Designing a minibinder against a DUF190 protein

The target is a DUF190 domain-containing protein from Burkholderiaceae, and the sequence used here may be just one domain of it. Its binding site spreads across several beta strands and the loops and helices beside them. Every structure and binding effect described here comes from computation, and none has been measured.

The target sequence: MERGYQVTFYTQHDRRHGNKLLAEWLMDTLREMGIAGSTMMVCTEGLGHDHELHRYHFRSPHDQPVEVCMVVSEADCERVFRRLDDEEGLALFYARTPVEFGNAGGSQA

The starting binder, 89 residues long: SEEFLREVRELIALMKKLKENGSLSKKEKKRIKELMGNVFQGFPPESREIMFVAARIYQSINDPNPDMEDLKEYLEYAIGYLEKYLRSQ

Modelled complex:
């Protein structure tokens, strides 16, 4: 069992960073850094209770919400944010929650 | 906590100023970003829409040429959300 953080990055589907979609760039960057356990979720109206997002969605289709989530050790969290701080113009909003994490079902000493 | 509630009220004030004036000073931009980090990490994020609205505001604050009509609508939503939170305390 390991201590670390669950980090969720909040952005939008059509947001770009350079020549890539931002969420794709972020997933590629995390992969290149060896960060396992990252997940991208495209959030639409499918959550079933967010009529306020419907309002923003209708104003601009490029505003569709996207989450990128990672569960990382404290050290990897520092590495990731140091790497992101090097990217000018990124303006990437996030939430970070302390967690304990590990692998279930395989540990027999 | 009392400090968290004070930060929520300060964040609301800066959001209202941004909505009304269309801009903030360099000091105020630094402060509003700090407060957004503190406040939104302090909420249990049961509703994901407020986090996406916060992200849009944060992005617009860092954008040299934001869509002001959209920003004002995001600010109105966020202000209402935070004021409702304060009334429940």
């Amino acid at each position: 069992m390991e201590r670390g953080y669950q980090v969720t990055f909040y952005t939008q589907h059509d947001r770009r960073h350079g020549n890539k979609l931002l969420a794709e760039w972020l997933m590629d960057t995390l992969r290149e850094m060896g960060i396992a356990g990252s997940t991208m979720m495209v959030c639409t109206e499918g959550l079933g209770h967010d009529h306020e997002l419907h309002r923003y969605h209708f104003r601009s289709p490029h505003d569709q919400p996207v989450e990128v989530c990672m569960v990382v050790s404290e050290a990897d969290c520092e590495r990731v944010f140091r790497r992101l701080d090097d990217e000018e113009g990124l303006a990437l909003f996030y939430a970070r929650t302390p967690v304990e994490f590990g692998n279930a079902g395989g540990s027999q000493a | 906590s009392e400090e968290f509630l004070r930060e929520v009220r300060e964040l609301i004030a800066l959001m209202k100023k941004l909505k009304e004036n269309g801009s903030l000073s360099k000091k105020e931009k630094k402060r509003i970003k700090e407060l957004m980090g503190n406040v939104f990490q302090g909420f249990p994020p049961e509703s994901r829409e407020i986090m996406f609205v916060a992200a849009r505001i944060y992005q617009s604050i860092n954008d040299p040429n934001p869509d002001m009509e959209d920003l004002k609508e995001y600010l109105e939503y966020a202000i209402g959300y935070l004021e409702k939170y304060l009334r429940s305390q």

Each mutant is built on the best design so far and compared with it. The first changes Q to T at position 59 and Y to N at position 74. In binder helix 3, Q59 rests against target R15, while Y74 in helix 4 only grazes target Y56 and D63. Would the pair be a gain or a loss for binding? A predicted gain, and both mutations are kept. T59 hydrogen bonds to target Q12, and N74 makes no lasting contact. Binder Q41 and P44 now meet target Y94 and A95, although binder F52 loses target V66 and binder R56 loses its hydrogen bond to Q12. Neither mutation can be credited alone.

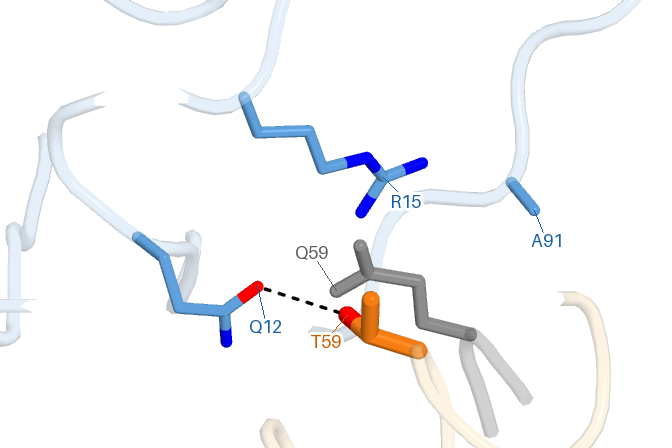
Q to T at position 59, with the old side chain in gray, the new one in orange, and target Q12, R15 and A91 in blue. Here and below, any dashes link polar atoms that lie close in one sampled model; the text follows the consensus of the predictions, so the two can differ.

Also in helix 3, R56 lies against target Q12 and forms a salt bridge with D63, while binder Y58 covers target A91 and F93. Is R to T at position 56, with Y to I at position 58, a gain, a loss or neutral? A computed loss, so the pair is dropped. The binder shifts, T56 hydrogen bonds to Q12, and I58 hardly reaches F93. The missing salt bridge and the reduced packing could each contribute.

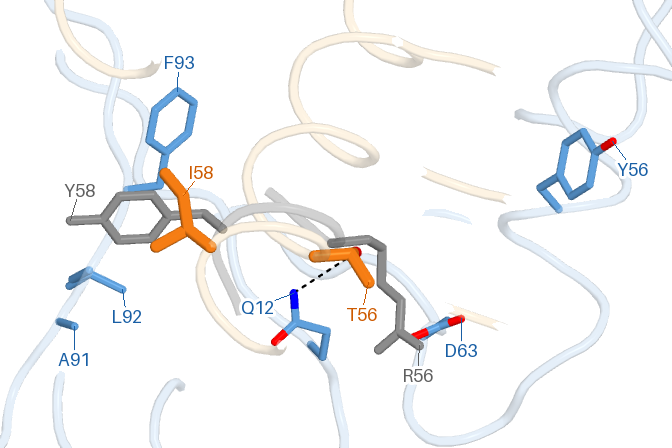
R to T at position 56 and Y to I at position 58, near target Q12, D63, A91 and F93.

Binder A55, in helix 3, sits against target Y10 and F93, and binder Y77, in helix 4, touches target L53. Is binding enhanced by A to V at position 55 with Y to R at position 77? No, it is predicted to be greatly diminished, and neither is kept. No reliable bound arrangement emerges, so there are no contacts to tell the two effects apart.

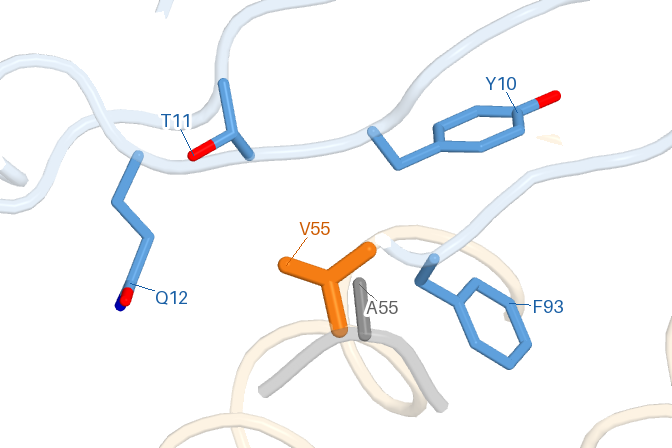
A to V at position 55, near target Y10, T11, Q12 and F93.

Does A to I at position 55 alone, facing those same two target rings, make the association less stable? Yes, far less stable in the prediction, and alanine stays. Again the binder cannot be placed with confidence. Isoleucine is hydrophobic, which usually suits aromatic neighbors, but it is probably too bulky here.

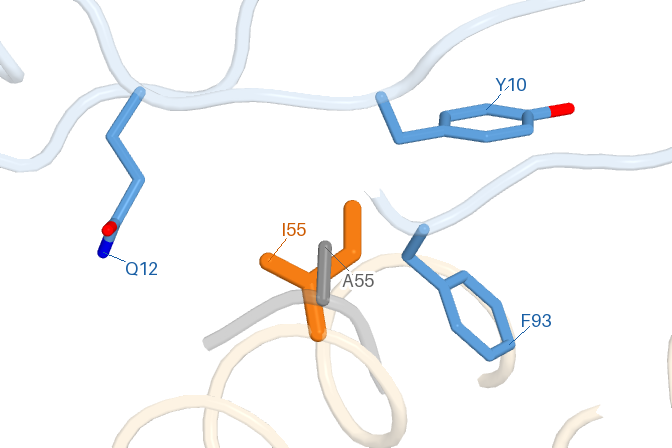
A to I at position 55, near target Y10, Q12 and F93.

Valine is one carbon smaller than isoleucine. Does A to V at position 55, by itself, bring stronger binding than alanine against target Y10 and F93? No, predicted binding weakens sharply, with no dependable complex, and the mutant is discarded. Valine alone is thus enough to account for the earlier double mutant's loss. The helix seems to approach the target too closely for a branched side chain.

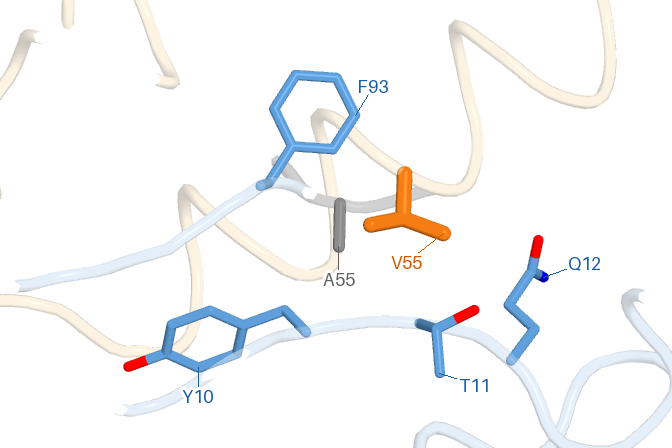
A to V at position 55, with target Y10, T11, Q12 and F93.

Binder D67 lies in a loop and has no consistent target contact. Should we expect D to E at position 67 to keep, gain or lose binding? It is likely to lose binding, so aspartate stays. E67 finds no partner either, but the binder moves. Its M36, Q41 and P44 lose target F93, Y94 and A95, its P64 and N74 pick up target G89 and Q12, and its E73 nears the like charge of target D63. The contacts do not explain why so mild a mutation causes this shift.

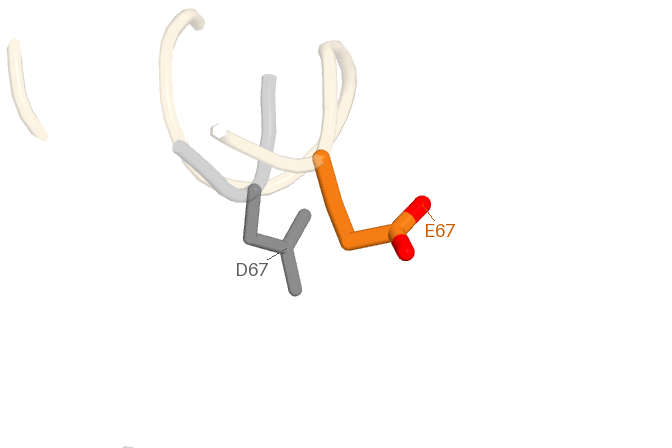
D to E at position 67, with the old binder overlaid on the new pose and no target residue near enough to draw.

K84, in binder helix 4, also lacks a regular partner. Would K to A at position 84 be a gain or a loss? Neither, by prediction, and it is not adopted. Binder P44 slips away from target A95, but A84 stays out of contact, suggesting that this position adds little to the interface.

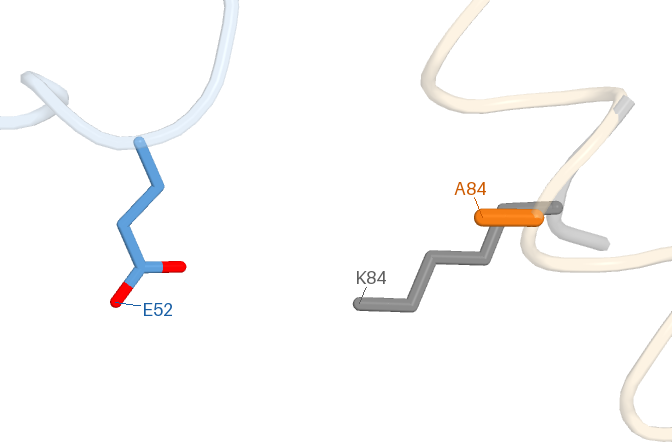
K to A at position 84, with target E52.

In binder helix 2, Q41 leans on Y94 in a target strand. Does Q to N at position 41 count as a gain, a loss or neutral? A predicted gain, and it is carried forward. The binder repositions, and N41 hydrogen bonds to the backbone of target Y94 and R96 and touches A95, which binder P44 leaves. Asparagine carries the same amide on a shorter arm, which plausibly lines it up with the strand's backbone.

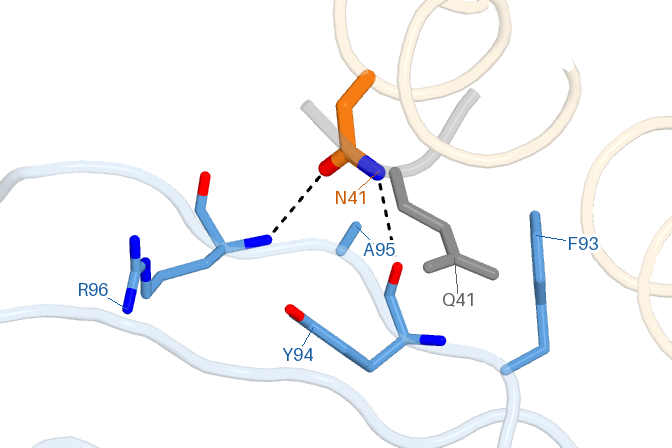
Q to N at position 41, beside target F93, Y94, A95 and R96.

In helix 3 of this design, E49 touches and hydrogen bonds to target H54, while binder T59 hydrogen bonds to target Q12 and R15. Is binding enhanced by E to S at position 49 with T to Q at position 59? No, computed binding is diminished, and the pair is set aside. S49 contacts target E52 instead, binder S47 hydrogen bonds to E52, and binder F52 regains target V66. Q59 keeps threonine's partners, so the contacts offer no clear cause.

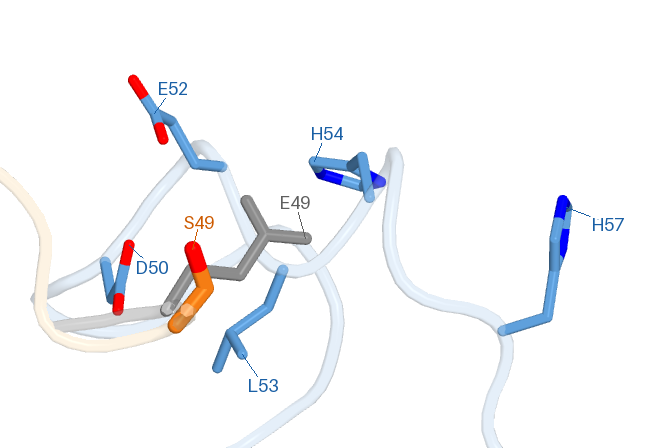
E to S at position 49, near target D50, E52, L53 and H54.

G37, in binder helix 2, only brushes target F93. Does G to I at position 37 make the association less stable? No, the modelled association becomes more stable, and this is now the best design so far. I37 packs against target F93 and Y94, probably filling space that glycine leaves empty. Replacing a flexible glycine may also steady the helix.

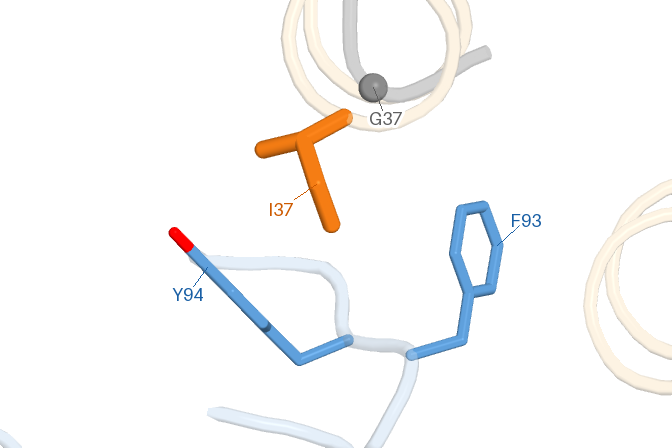
G to I at position 37, beside target F93 and Y94.

Binder R48, in helix 3, forms a salt bridge with target E67. Does R to K at position 48 bring stronger binding? No, predicted binding about matches the best design so far, which keeps arginine. K48 lies against E67 and preserves the salt bridge, so either positive side chain appears to serve.

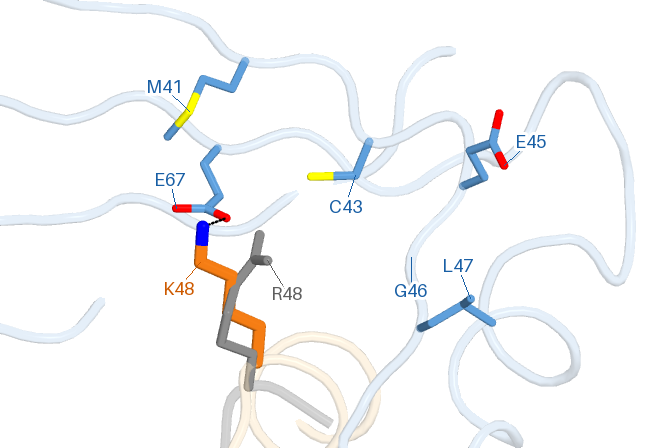
R to K at position 48, near target C43, E45 and E67.

Its neighbor E49 now rests on target L53. Is E to V at position 49 expected to keep, gain or lose binding? It is likely to keep it, and the design is left unchanged. V49 touches target E52 as well as L53. Glutamate's charge seems dispensable here, and the added contact brings no evident benefit.

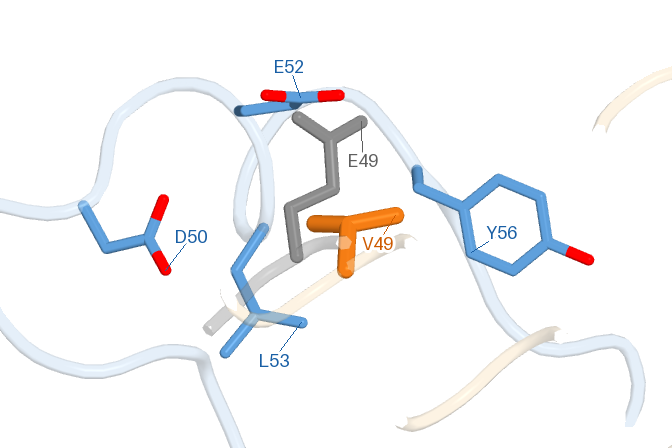
E to V at position 49, near target D50, E52, L53 and Y56.

Further along helix 3, binder F52 contacts target Y10, P65 and E67. Would F to L at position 52 be a gain or a loss? Neither is predicted, and phenylalanine remains. L52 holds on to Y10 and P65 and trades E67 for target L53, while binder E49 reaches target Y56. An aliphatic side chain can apparently stand in for the ring.

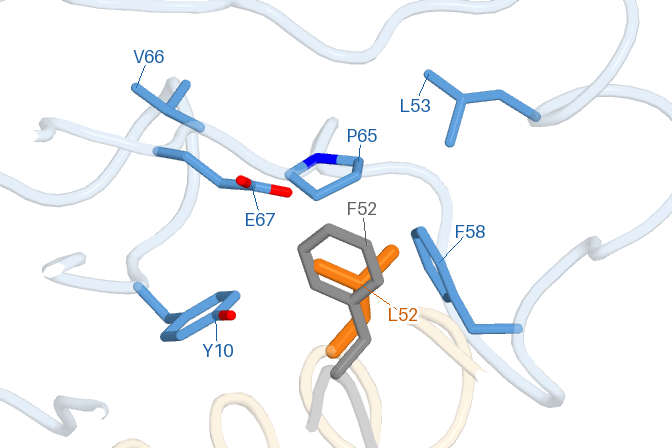
F to L at position 52, among target Y10, L53, P65 and E67.

Binder Y58 lies along the target loop at A91, L92 and F93. Is Y to F at position 58 a gain, a loss or neutral? Neutral, as computed, so tyrosine stays. F58 meets the same residues, which suggests that the ring does the packing and the hydroxyl adds little.

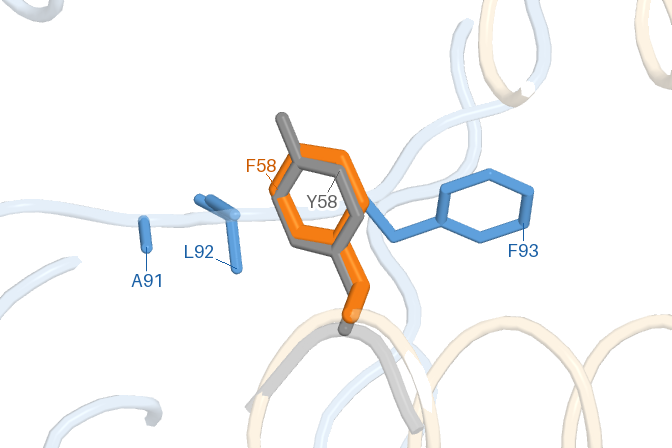
Y to F at position 58, beside target A91, L92 and F93.

Is binding enhanced by F to V at position 52, replacing the ring that touches target Y10, P65 and E67? No, it is predicted to be essentially unaltered, and the mutation is not taken up. V52 retains only P65. Together with the leucine result, this implies that the position matters less than its contacts suggest.

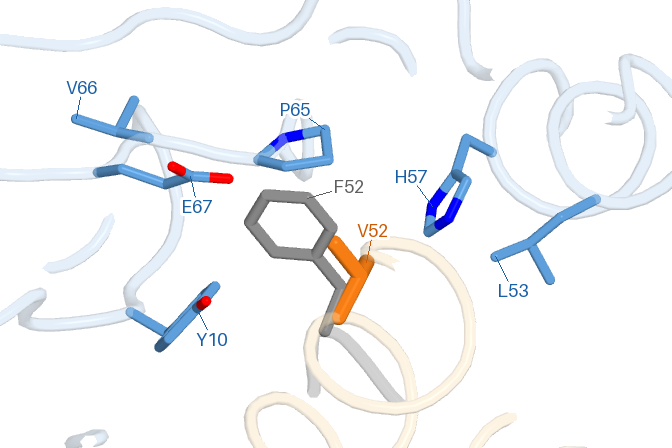
F to V at position 52, with target Y10, L53, P65 and E67.

Binder Y58 still covers target A91, L92 and F93, whereas binder Y77 now has no stable contact. Does Y to R at position 58, with Y to Q at position 77, make the association less stable? Yes, the modelled association is less stable, and both tyrosines stay. R58 touches only F93, while Q77 contacts and hydrogen bonds to target R55. Losing the ring at 58 would fit the isoleucine and phenylalanine results, but both losses involve a second mutation.

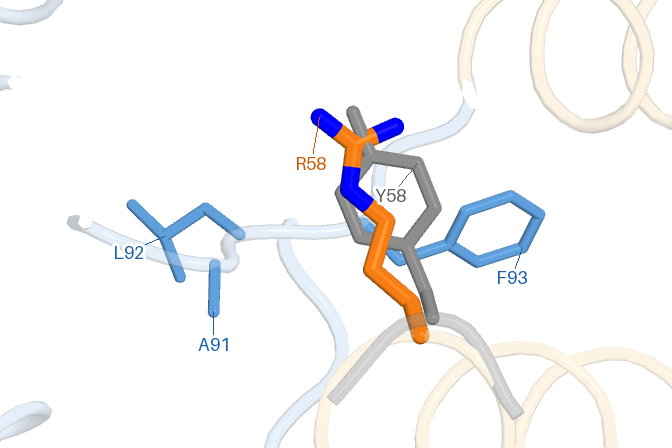
Y to R at position 58, beside target A91, L92 and F93.

M51, in binder helix 3, nestles against target Y10 and F93. Does M to E at position 51 bring stronger binding? No, predicted binding becomes much weaker, and methionine is retained. E51 still touches Y10 but loses F93. The likely cost is burying a charge, stripped of its water, against an aromatic patch.

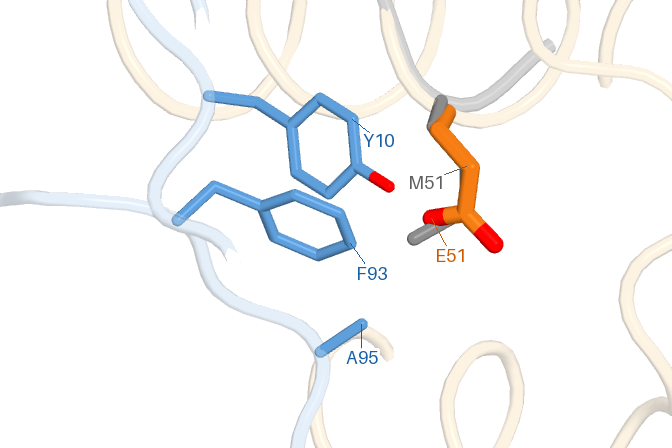
M to E at position 51, near target Y10, F93 and A95.

The best design overall carries G to I at position 37, Q to N at position 41, Q to T at position 59 and Y to N at position 74. It is predicted to bind far better than the starting design, with a confidently modelled interface.

Its sequence: SEEFLREVRELIALMKKLKENGSLSKKEKKRIKELMINVFNGFPPESREIMFVAARIYTSINDPNPDMEDLKENLEYAIGYLEKYLRSQ

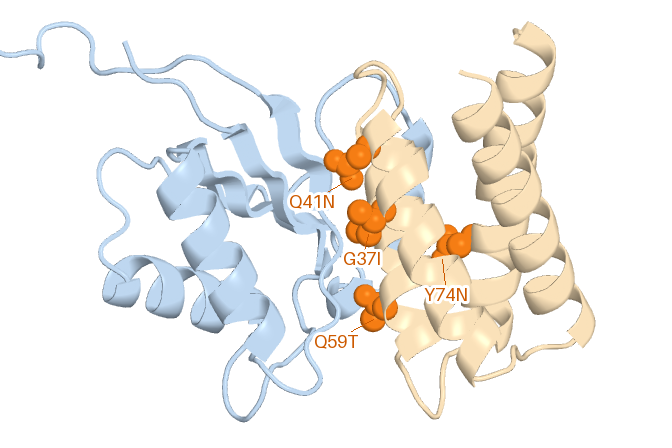
The whole final complex, with the target in pale blue, the binder in pale orange, and side chains that differ from the start as orange spheres.

The predictions favor a binder that fits a close hydrophobic surface around target Y10 and F93. Binder I37, F40, M51, A54 and A55 supply it, with a substantial nonpolar side chain at 37 and a very small one at 55. An aromatic ring at binder position 58, tyrosine or phenylalanine, appears to suit the adjoining target loop.

Around that patch, they favor asparagine at binder position 41 to hydrogen bond with the backbone of target Y94 and R96. The best design also sets positive charges at 48 and 56 against target E67 and D63, its E73 against target R59, and its T59 against target Q12 and R15, though the separate worth of these contacts is untested. Binder positions 49, 52 and 84 tolerate the single mutations tried. The clearest things to avoid are a larger, branched side chain at 55 and a negative charge at 51, and even a conservative mutation in the binder's loop at 67 can cost predicted binding.